# Nanobody variants against a TfoX N-terminal domain-containing protein

The target was a TfoX N-terminal domain-containing protein from Hyphomicrobiales.

Target sequence: MDADGIREVFAEIMPVRVRRMFGGHGIYDGETMFALEAGGEIYLKVDTQTESHFVAVGAAPFTYSRNGEPFAMSYWRLPDEAFDDGEALRAWTALALAAARRVVRPVRRRASPVRARLP

Starting nanobody (VHH), numbered sequentially rather than by an antibody scheme: QVQLVESGGGVVQPGRSLRLSCAASGFTLGLWNMGWYRQAPGKQRELVASIGAFSGSTYYADSVKGRFTISRDNSKNTMYLQMNSLKPEDTAVYYCAKADFIYDPDSADVWGQGTQVTVSS

Backbone model:
Amino acid sequence: MDADGIREVFAEIMPVRVRRMFGGHGIYDGETMFALEAGGEIYLKVDTQTESHFVAVGAAPFTYSRNGEPFAMSYWRLPDEAFDDGEALRAWTALALAAARRVVRPVRRRASPVRARLP
Amino acid sequence: QVQLVESGGGVVQPGRSLRLSCAASGFTLGLWNMGWYRQAPGKQRELVASIGAFSGSTYYADSVKGRFTISRDNSKNTMYLQMNSLKPEDTAVYYCAKADFIYDPDSADVWGQGTQVTVSS
């Protein structure tokens, strides 16, 4: 999926910034990465406060490889209902934004966020 | 409240064993990548072993392969590190963590307070 296709997915609920990354695209609200695209699939940021919502619908995580072993990222697949229902898309995106903002919330003394660390 | 608590550290002679425990609360441990990291005085924190979310895929640093075993017990929401054939070079503070990228300690968003392991004759 290219950057224009990604913007179109979110168009009815919010503008997004899209940055090309190795293996896909990062999807941002301003400077906050709340989703990623890989292989034509969209994955939303999940944390310990939102995990139950994604478990309830059986959302699968995006995985990366370390020495031939798969490891899950904290980005889990956007449920299919969101592609046909703007209210569902808004609700799922709100969970992702809340999770992404909590990750950035801890005070970090580093000069820049780690946006270039997309898997 | 999200928390990780390590236990099981101590002072042991070379060649002996220790088992570390990491108890998680406020989240479901098996849904997340978890790791054991260590930091010796004057050194950077380094990955020792990891266990992956869902599948339980494992990774070990070359320096501990064959000697250390990571595991988890989801019924107790607890992760373990069995450390056999301990060497003086294993002396460090050991931390458990929940980390998105197991190879990058800066991706960890929950850390335990650490448990000291000292291997000396």
């Amino acid at each position: 999926m290219d950057a224009d296709g990604i913007r179109e997915v979110f168009a009815e609920i919010m503008p997004v910034r899209v940055r090309r990354m190795f293996g896909g695209h990062g999807i941002y609200d301003g400077e906050t990465m709340f989703a990623l695209e890989a292989g034509g699939e969209i994955y939303l940021k999940v944390d310990t406060q939102t995990e139950s919502h994604f478990v309830a619908v059986g959302a699968a995580p995006f995985t990366y490889s370390r020495n031939g072993e798969p490891f899950a990222m904290s980005y889990w697949r956007l449920p299919d209902e969101a592609f046909d229902d703007g209210e569902a898309l808004r609700a799922w995106t709100a969970l992702a934004l809340a999770a992404a903002r909590r990750v950035v919330r801890p005070v970090r003394r580093r000069a820049s966020p780690v946006r270039a660390r997309l898997p | 409240q999200v928390q990780l608590v390590e236990s099981g550290g101590g002072v042991v002679q070379p060649g002996r064993s220790l088992r570390l425990s990491c108890a998680a609360s406020g989240f479901t441990l098996g849904l997340w990548n978890m790791g054991w990291y260590r930091q010796a005085p004057g050194k950077q924190r380094e990955l020792v072993a990891s266990i992956g979310a869902f599948s339980g895929s494992t990774y070990y640093a070359d320096s501990v392969k064959g000697r250390f075993t990571i595991s988890r017990d989801n019924s107790k929401n607890t992760m373990y590190l069995q450390m056999n054939s301990l060497k003086p070079e294993d002396t460090a503070v050991y931390y458990c963590a929940k980390a998105d990228f197991i190879y990058d300690p800066d991706s960890a968003d929950v850390w335990g307070q650490g448990t000291q392991v000292t291997v000396s004759s």

All structures and effects on binding were computed predictions, not measurements.

## CDR3 positions 103 and 100

The first step was Y103E in the binder's CDR3, and its predicted binding surpassed that of the starting design. The start had no reliable placement on the target, so the tyrosine's contacts were unknown. The glutamate formed a salt bridge with target R66, suggesting that a complementary charge helped to settle the loop. This variant became the parent, the design on which further mutations were made.

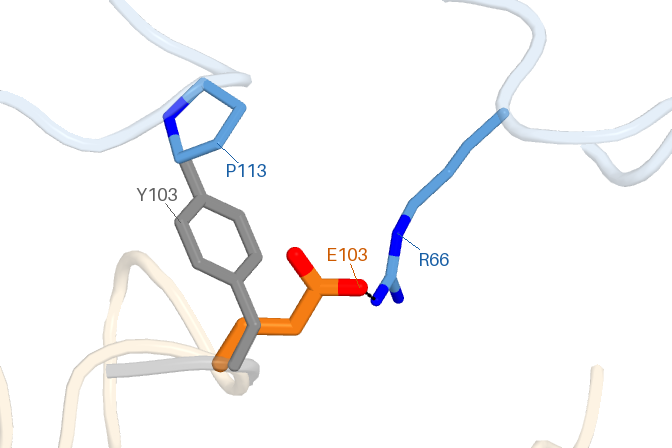
Y103E near target R66 and P113, with the old side chain in gray, the new one in orange and target residues in blue. These views use one predicted model apiece and draw its polar contacts as dashes; the text follows the consensus of the predictions, so the two can differ.

As far as predicted binding went, D100Y in CDR3 was highly detrimental. The parent's aspartate formed a salt bridge with target K45, whereas the variant could not be placed with confidence. Tyrosine removed the charge and added a bulky ring, and either could have been responsible. The parent was kept.

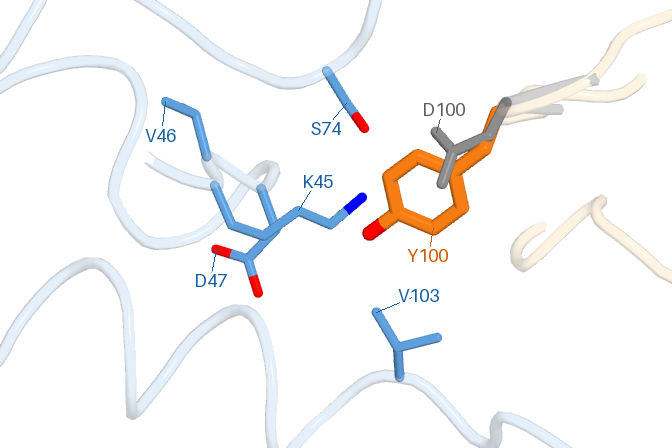
D100Y overlaid on the parent's pose, with target K45, D47 and S74.

## The aromatic residues of CDR2 and CDR1

When F54L was applied in CDR2, binding was predicted to weaken sharply. The phenylalanine had rested against target P61 and W76, and with leucine no dependable complex emerged. Proline and tryptophan both offer ring faces to an aromatic partner, so hydrophobicity alone was probably not enough here.

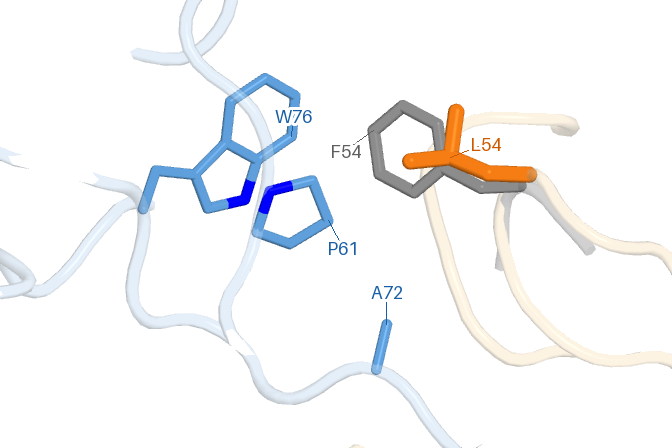
F54L beside target P61, A72 and W76.

With W32Y in CDR1, computed binding went far down. The parent's tryptophan lay against target V46, D47, T48, E51 and S74, and hydrogen-bonded to E51. The variant's position was uncertain. Tyrosine is also aromatic and can donate a hydrogen bond, but its smaller ring and differently placed donor may not have served both roles at once.

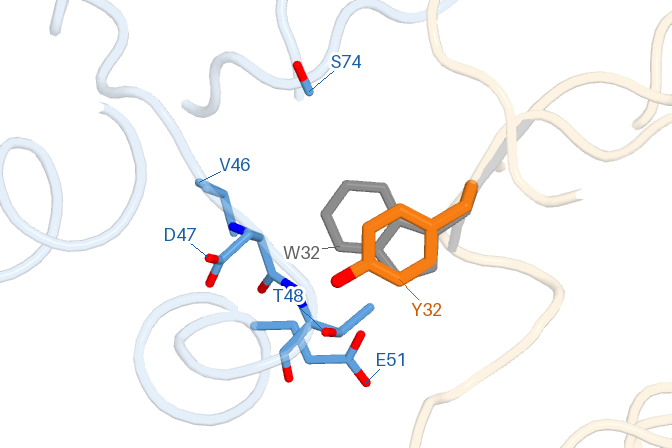
W32Y overlaid on the parent's pose, among target V46, D47, T48, E51 and S74.

Predicted engagement of the target by the F54G variant waned greatly. Glycine left CDR2 with no side chain to cover target P61 and W76, and no clear binding mode remained. Together with the leucine result, this pointed to a need for a broad, flat ring, and the binder kept F54.

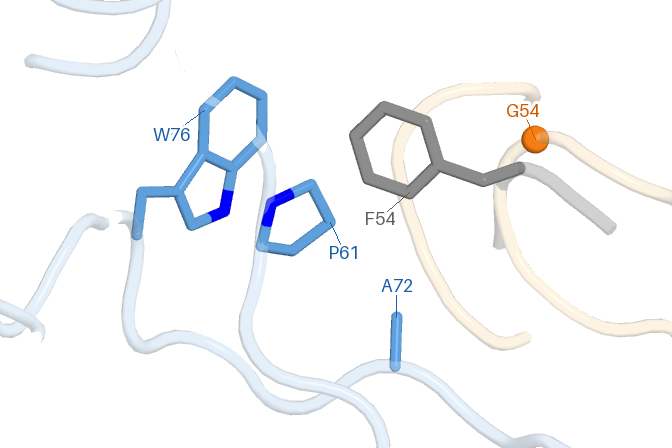
F54G with target P61, A72 and W76.

## The base of CDR3 and the CDR1 loop

The K98Y variant was predicted to associate with the target far less readily than the parent. At the base of CDR3, the lysine had leaned on target T48, and its replacement left the complex poorly defined. A slender, flexible chain may have fitted where a rigid ring could not, since binder F27 and W32 gathered around the same threonine.

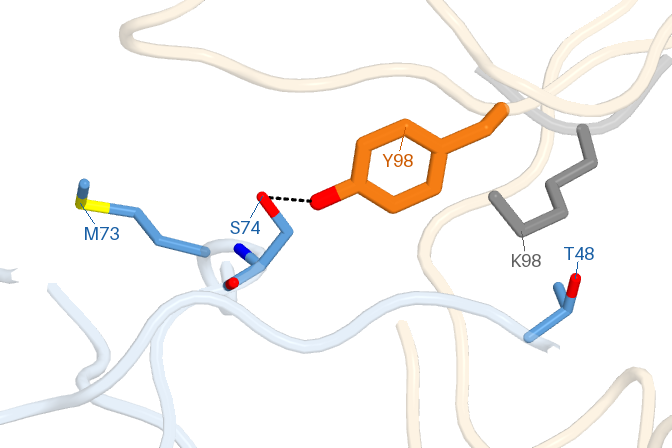
K98Y near target T48, M73 and S74.

Modelled binding by the N33F+K98N variant trailed far behind that of the parent. Binder N33, in CDR1, had touched target F71 and hydrogen-bonded to the backbone of target A72, while binder K98 met target T48. The variant had no trustworthy placement. Phenylalanine's side chain cannot make that hydrogen bond, and asparagine has less reach than lysine, but the loss could not be assigned to either mutation.

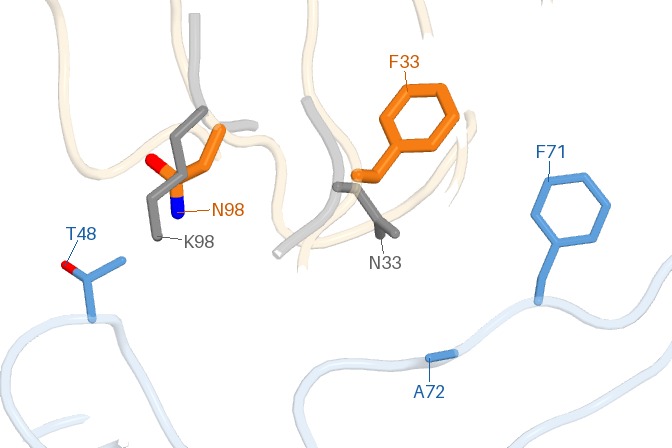
N33F+K98N with target T48, F71 and A72.

For binding the target, W32R was predicted to be severely detrimental. Arginine might have seemed a natural partner for target E51, yet the variant found no convincing fit. As with tyrosine, the likely problem was losing the indole, which both spread across the target's V46 to T48 loop and donated a hydrogen bond.

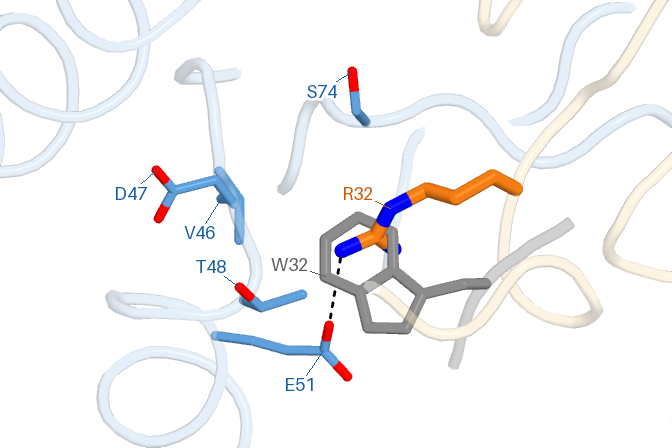
W32R among target V46, D47, T48, E51 and S74.

When F27Y+T28Y was applied in CDR1, the hold on the target was expected to weaken greatly. In the parent, F27 sat against target T48, and T28 hydrogen-bonded to target E51 through both backbone and side chain. The variant could not be positioned reliably. Tyrosine holds its hydroxyl much farther out than threonine does, which may have broken that compact arrangement, although the mutations were not separated.

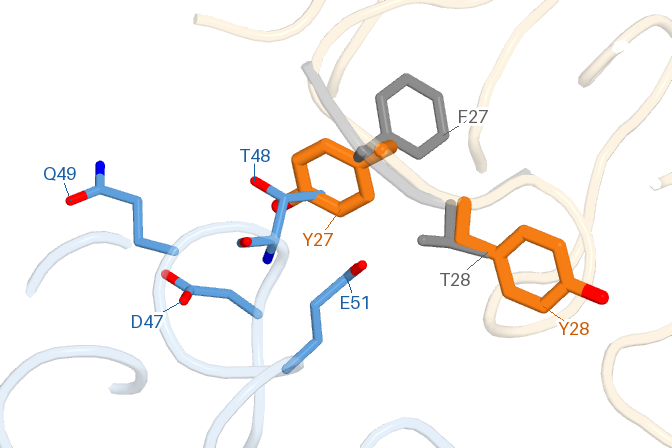
F27Y+T28Y overlaid on the parent's pose, with target D47, T48, Q49 and E51.

With T28R alone, predicted binding went down. The threonine's hydrogen bonds to target E51 gave way to an uncertain complex. This helical glutamate seemed to prefer a short, well-placed donor to a long side chain of opposite charge. The parent still carried only Y103E.

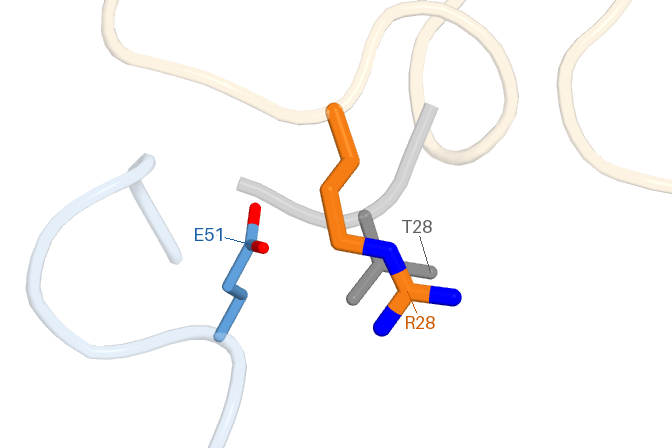
T28R beside target E51.

## The body of CDR3

Predicted engagement of the target by the D100E+F101P variant intensified greatly. Binder position 100 exchanged its salt bridge with target K45 for a backbone-to-backbone hydrogen bond with target L118. Binder F101 had touched target V114, whereas the proline lay against target F71 and bonded through its backbone to target R117.

The nanobody also shifted. Its N33 reached target L118, and its Y37 met target A116 and hydrogen-bonded to the backbone of target R117, while its S57 lost a hydrogen bond to target E69. Proline restricts the backbone and may have shaped CDR3 to receive the target's C-terminal stretch, but neither mutation could be credited alone. Both were carried forward.

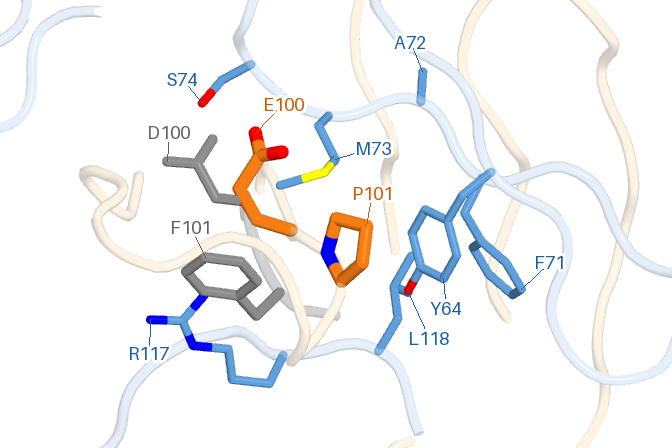
D100E+F101P with target Y64, F71, S74, R117 and L118.

The P101L+D109W variant was expected to associate far less readily than this new parent. Binder D109 had lain against target R115 and A116, forming a salt bridge with the former and a hydrogen bond to the latter's backbone. Tryptophan removed that charge, while leucine replaced the proline that met target F71 and R117. No reliable complex was obtained, and either CDR3 change could have been the cause.

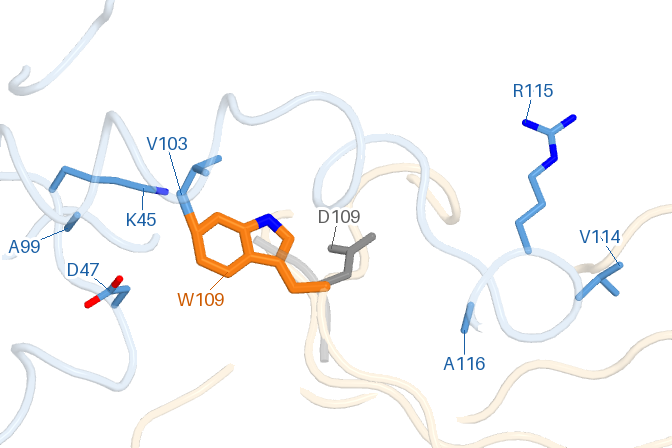
D109W near target K45, V114, R115 and A116.

Computed binding by the P101F+D106M variant surpassed that of the parent. The restored phenylalanine kept the contact with target F71 but not the backbone bond to target R117. Binder D106 had bonded through its backbone to target K45, whereas the methionine rested on target A116, a suitably nonpolar partner.

The binder moved again, giving up the contacts of its N33 and Y37 with the target's C-terminal stretch. Its S57 regained the hydrogen bond to target E69, and its E100 gained one to the backbone of target S74. The benefit may have come from this wider rearrangement, and the double mutant became the parent.

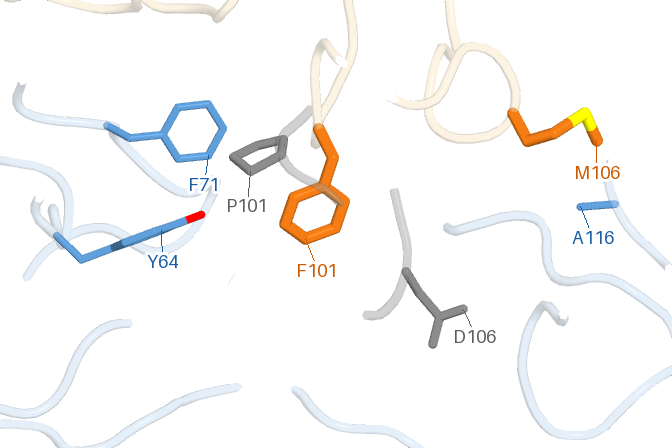
P101F+D106M with target Y64, F71 and A116.

## CDR2 and its neighboring loops

As far as modelled binding went, S57N+F101N was strongly detrimental. In a shifted complex, binder N57 in CDR2 only grazed target E69 and P70, where serine had hydrogen-bonded to E69. Binder N101 made a hydrogen bond to target R66 in place of the ring's contact with target F71. The new polar bond apparently did not repay the combined losses, and neither mutation was kept.

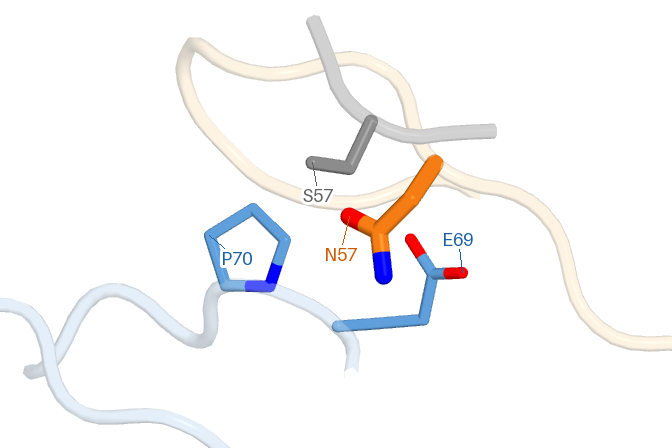
S57N beside target E69 and P70.

When T28R+A53N was applied, binding was predicted to weaken greatly. The variant lacked a well-defined position. T28R, which removed a hydroxyl bonded to target E51, had already been harmful in an earlier parent. Binder A53 in CDR2 had only brushed target A72, so its contacts said little about whether asparagine added to the damage.

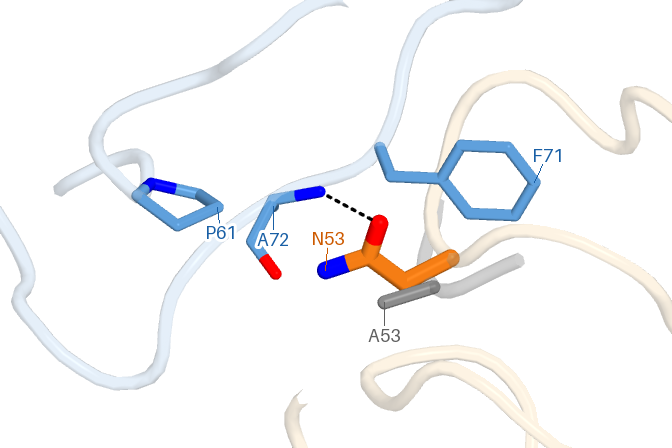
A53N near target P61, F71 and A72.

With F27V+T28F, expected binding fell steeply. Valine offered less surface to target T48 than the parent's ring, and phenylalanine at binder position 28 had no hydroxyl for target E51. The placement was again doubtful. Although the two effects could not be separated, every variant with a large residue in place of binder T28 had fared worse.

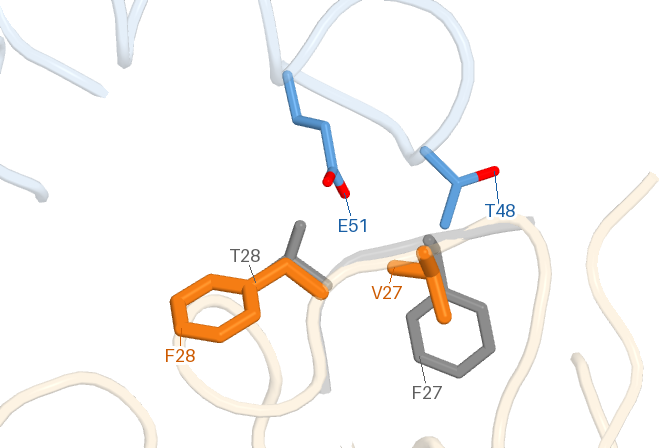
F27V+T28F overlaid on the parent's pose, with target T48 and E51.

Predicted engagement by the F54W variant persisted essentially unchanged. Tryptophan kept the contacts with target P61 and W76 and extended to target A60. Elsewhere, binder S55 met target P70, while binder L31 lost touch with target V55. Unlike leucine and glycine, this residue preserved an aromatic face, which probably explained why it was tolerated. The larger ring brought no clear advantage, so the parent kept F54.

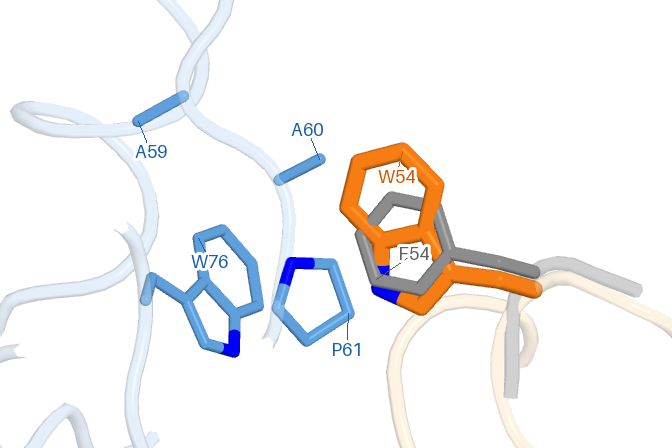
F54W with target A59, A60, P61 and W76.

The A53G variant was predicted to associate more readily than the parent. Alanine and glycine both merely skimmed target A72, so the direct contact did not explain the gain. However, binder S57 now lay against target P70 and F71 and hydrogen-bonded to the P70 backbone, while binder E100 lost a salt bridge with target K45. Glycine's small size and backbone freedom may have let CDR2 settle closer to the target strand. The mutation was carried forward.

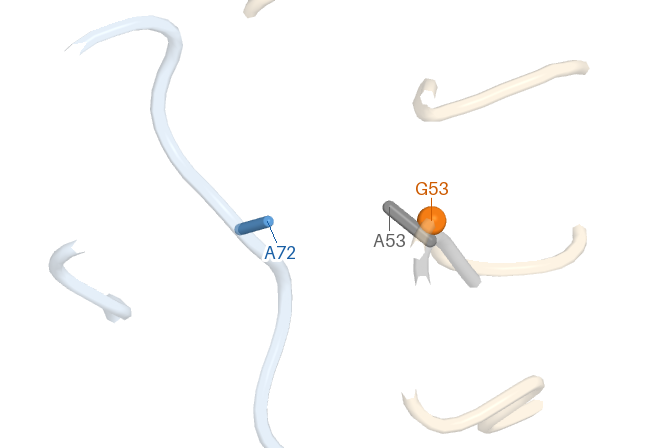
A53G beside target A72.

Predicted binding by the G53A+E103F variant fell far short of the parent's. The restored alanine still scarcely met target A72, and phenylalanine lay against target R66 in place of the salt bridge. The binder shifted, its S57 no longer resting on target P70 and F71 and its Y59 losing a hydrogen bond to target R66. G53A undid the preceding gain, but the larger drop suggested that losing the charge also mattered. The parent was retained.

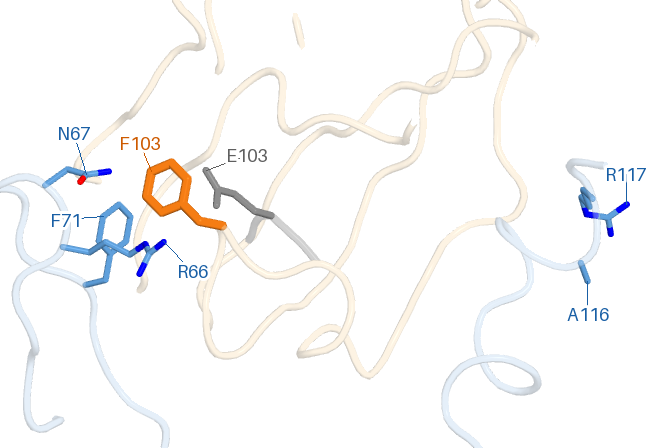
E103F near target R66, N67 and F71.

## The interface as a whole

The best design of the series carried A53G+D100E+Y103E+D106M. It had a confidently modelled interface, and its predicted binding was far better than that of the start.

Final sequence: QVQLVESGGGVVQPGRSLRLSCAASGFTLGLWNMGWYRQAPGKQRELVASIGGFSGSTYYADSVKGRFTISRDNSKNTMYLQMNSLKPEDTAVYYCAKAEFIEDPMSADVWGQGTQVTVSS

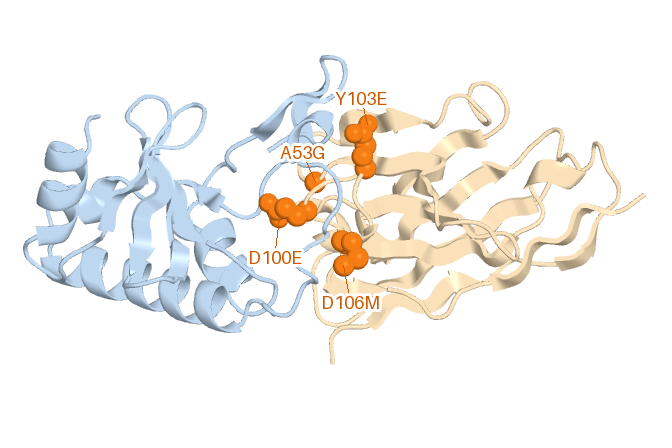
The final complex, with the target in pale blue, the binder in pale orange and side chains that differ from the start as orange spheres.

The predictions favored a binder that engaged this target with all three loops. Around target T48 and E51, they favored tryptophan at binder position 32 and a small hydrogen-bonding threonine at 28, with lysine at 98 alongside. Binder F27 and N33 also made contacts, although they were only ever changed together with another residue.

In CDR2, they favored an aromatic ring at 54, either phenylalanine or tryptophan, against target P61 and W76. Glycine was preferred at 53, with binder S57 lying along the target strand from E69 to F71.

In CDR3, the clearest preference was glutamate at 103, opposite target R66. The best design also placed its E100 against target M73 and S74, its F101 against target Y64 and M73, and its I102 against target R66 and F71. Position 101 held phenylalanine or proline in every parent. Binder M106 arrived as part of a pair and was not among the final contacts, so its own value remained uncertain.

The predictions disfavored replacing binder W32, removing the ring at 54, putting bulky residues at 28, and introducing aromatic residues at 98, 100 or 103. An opposite charge was no general remedy either, as arginine at 28 or 32 fared worse than the neutral residues that already hydrogen-bonded to target E51.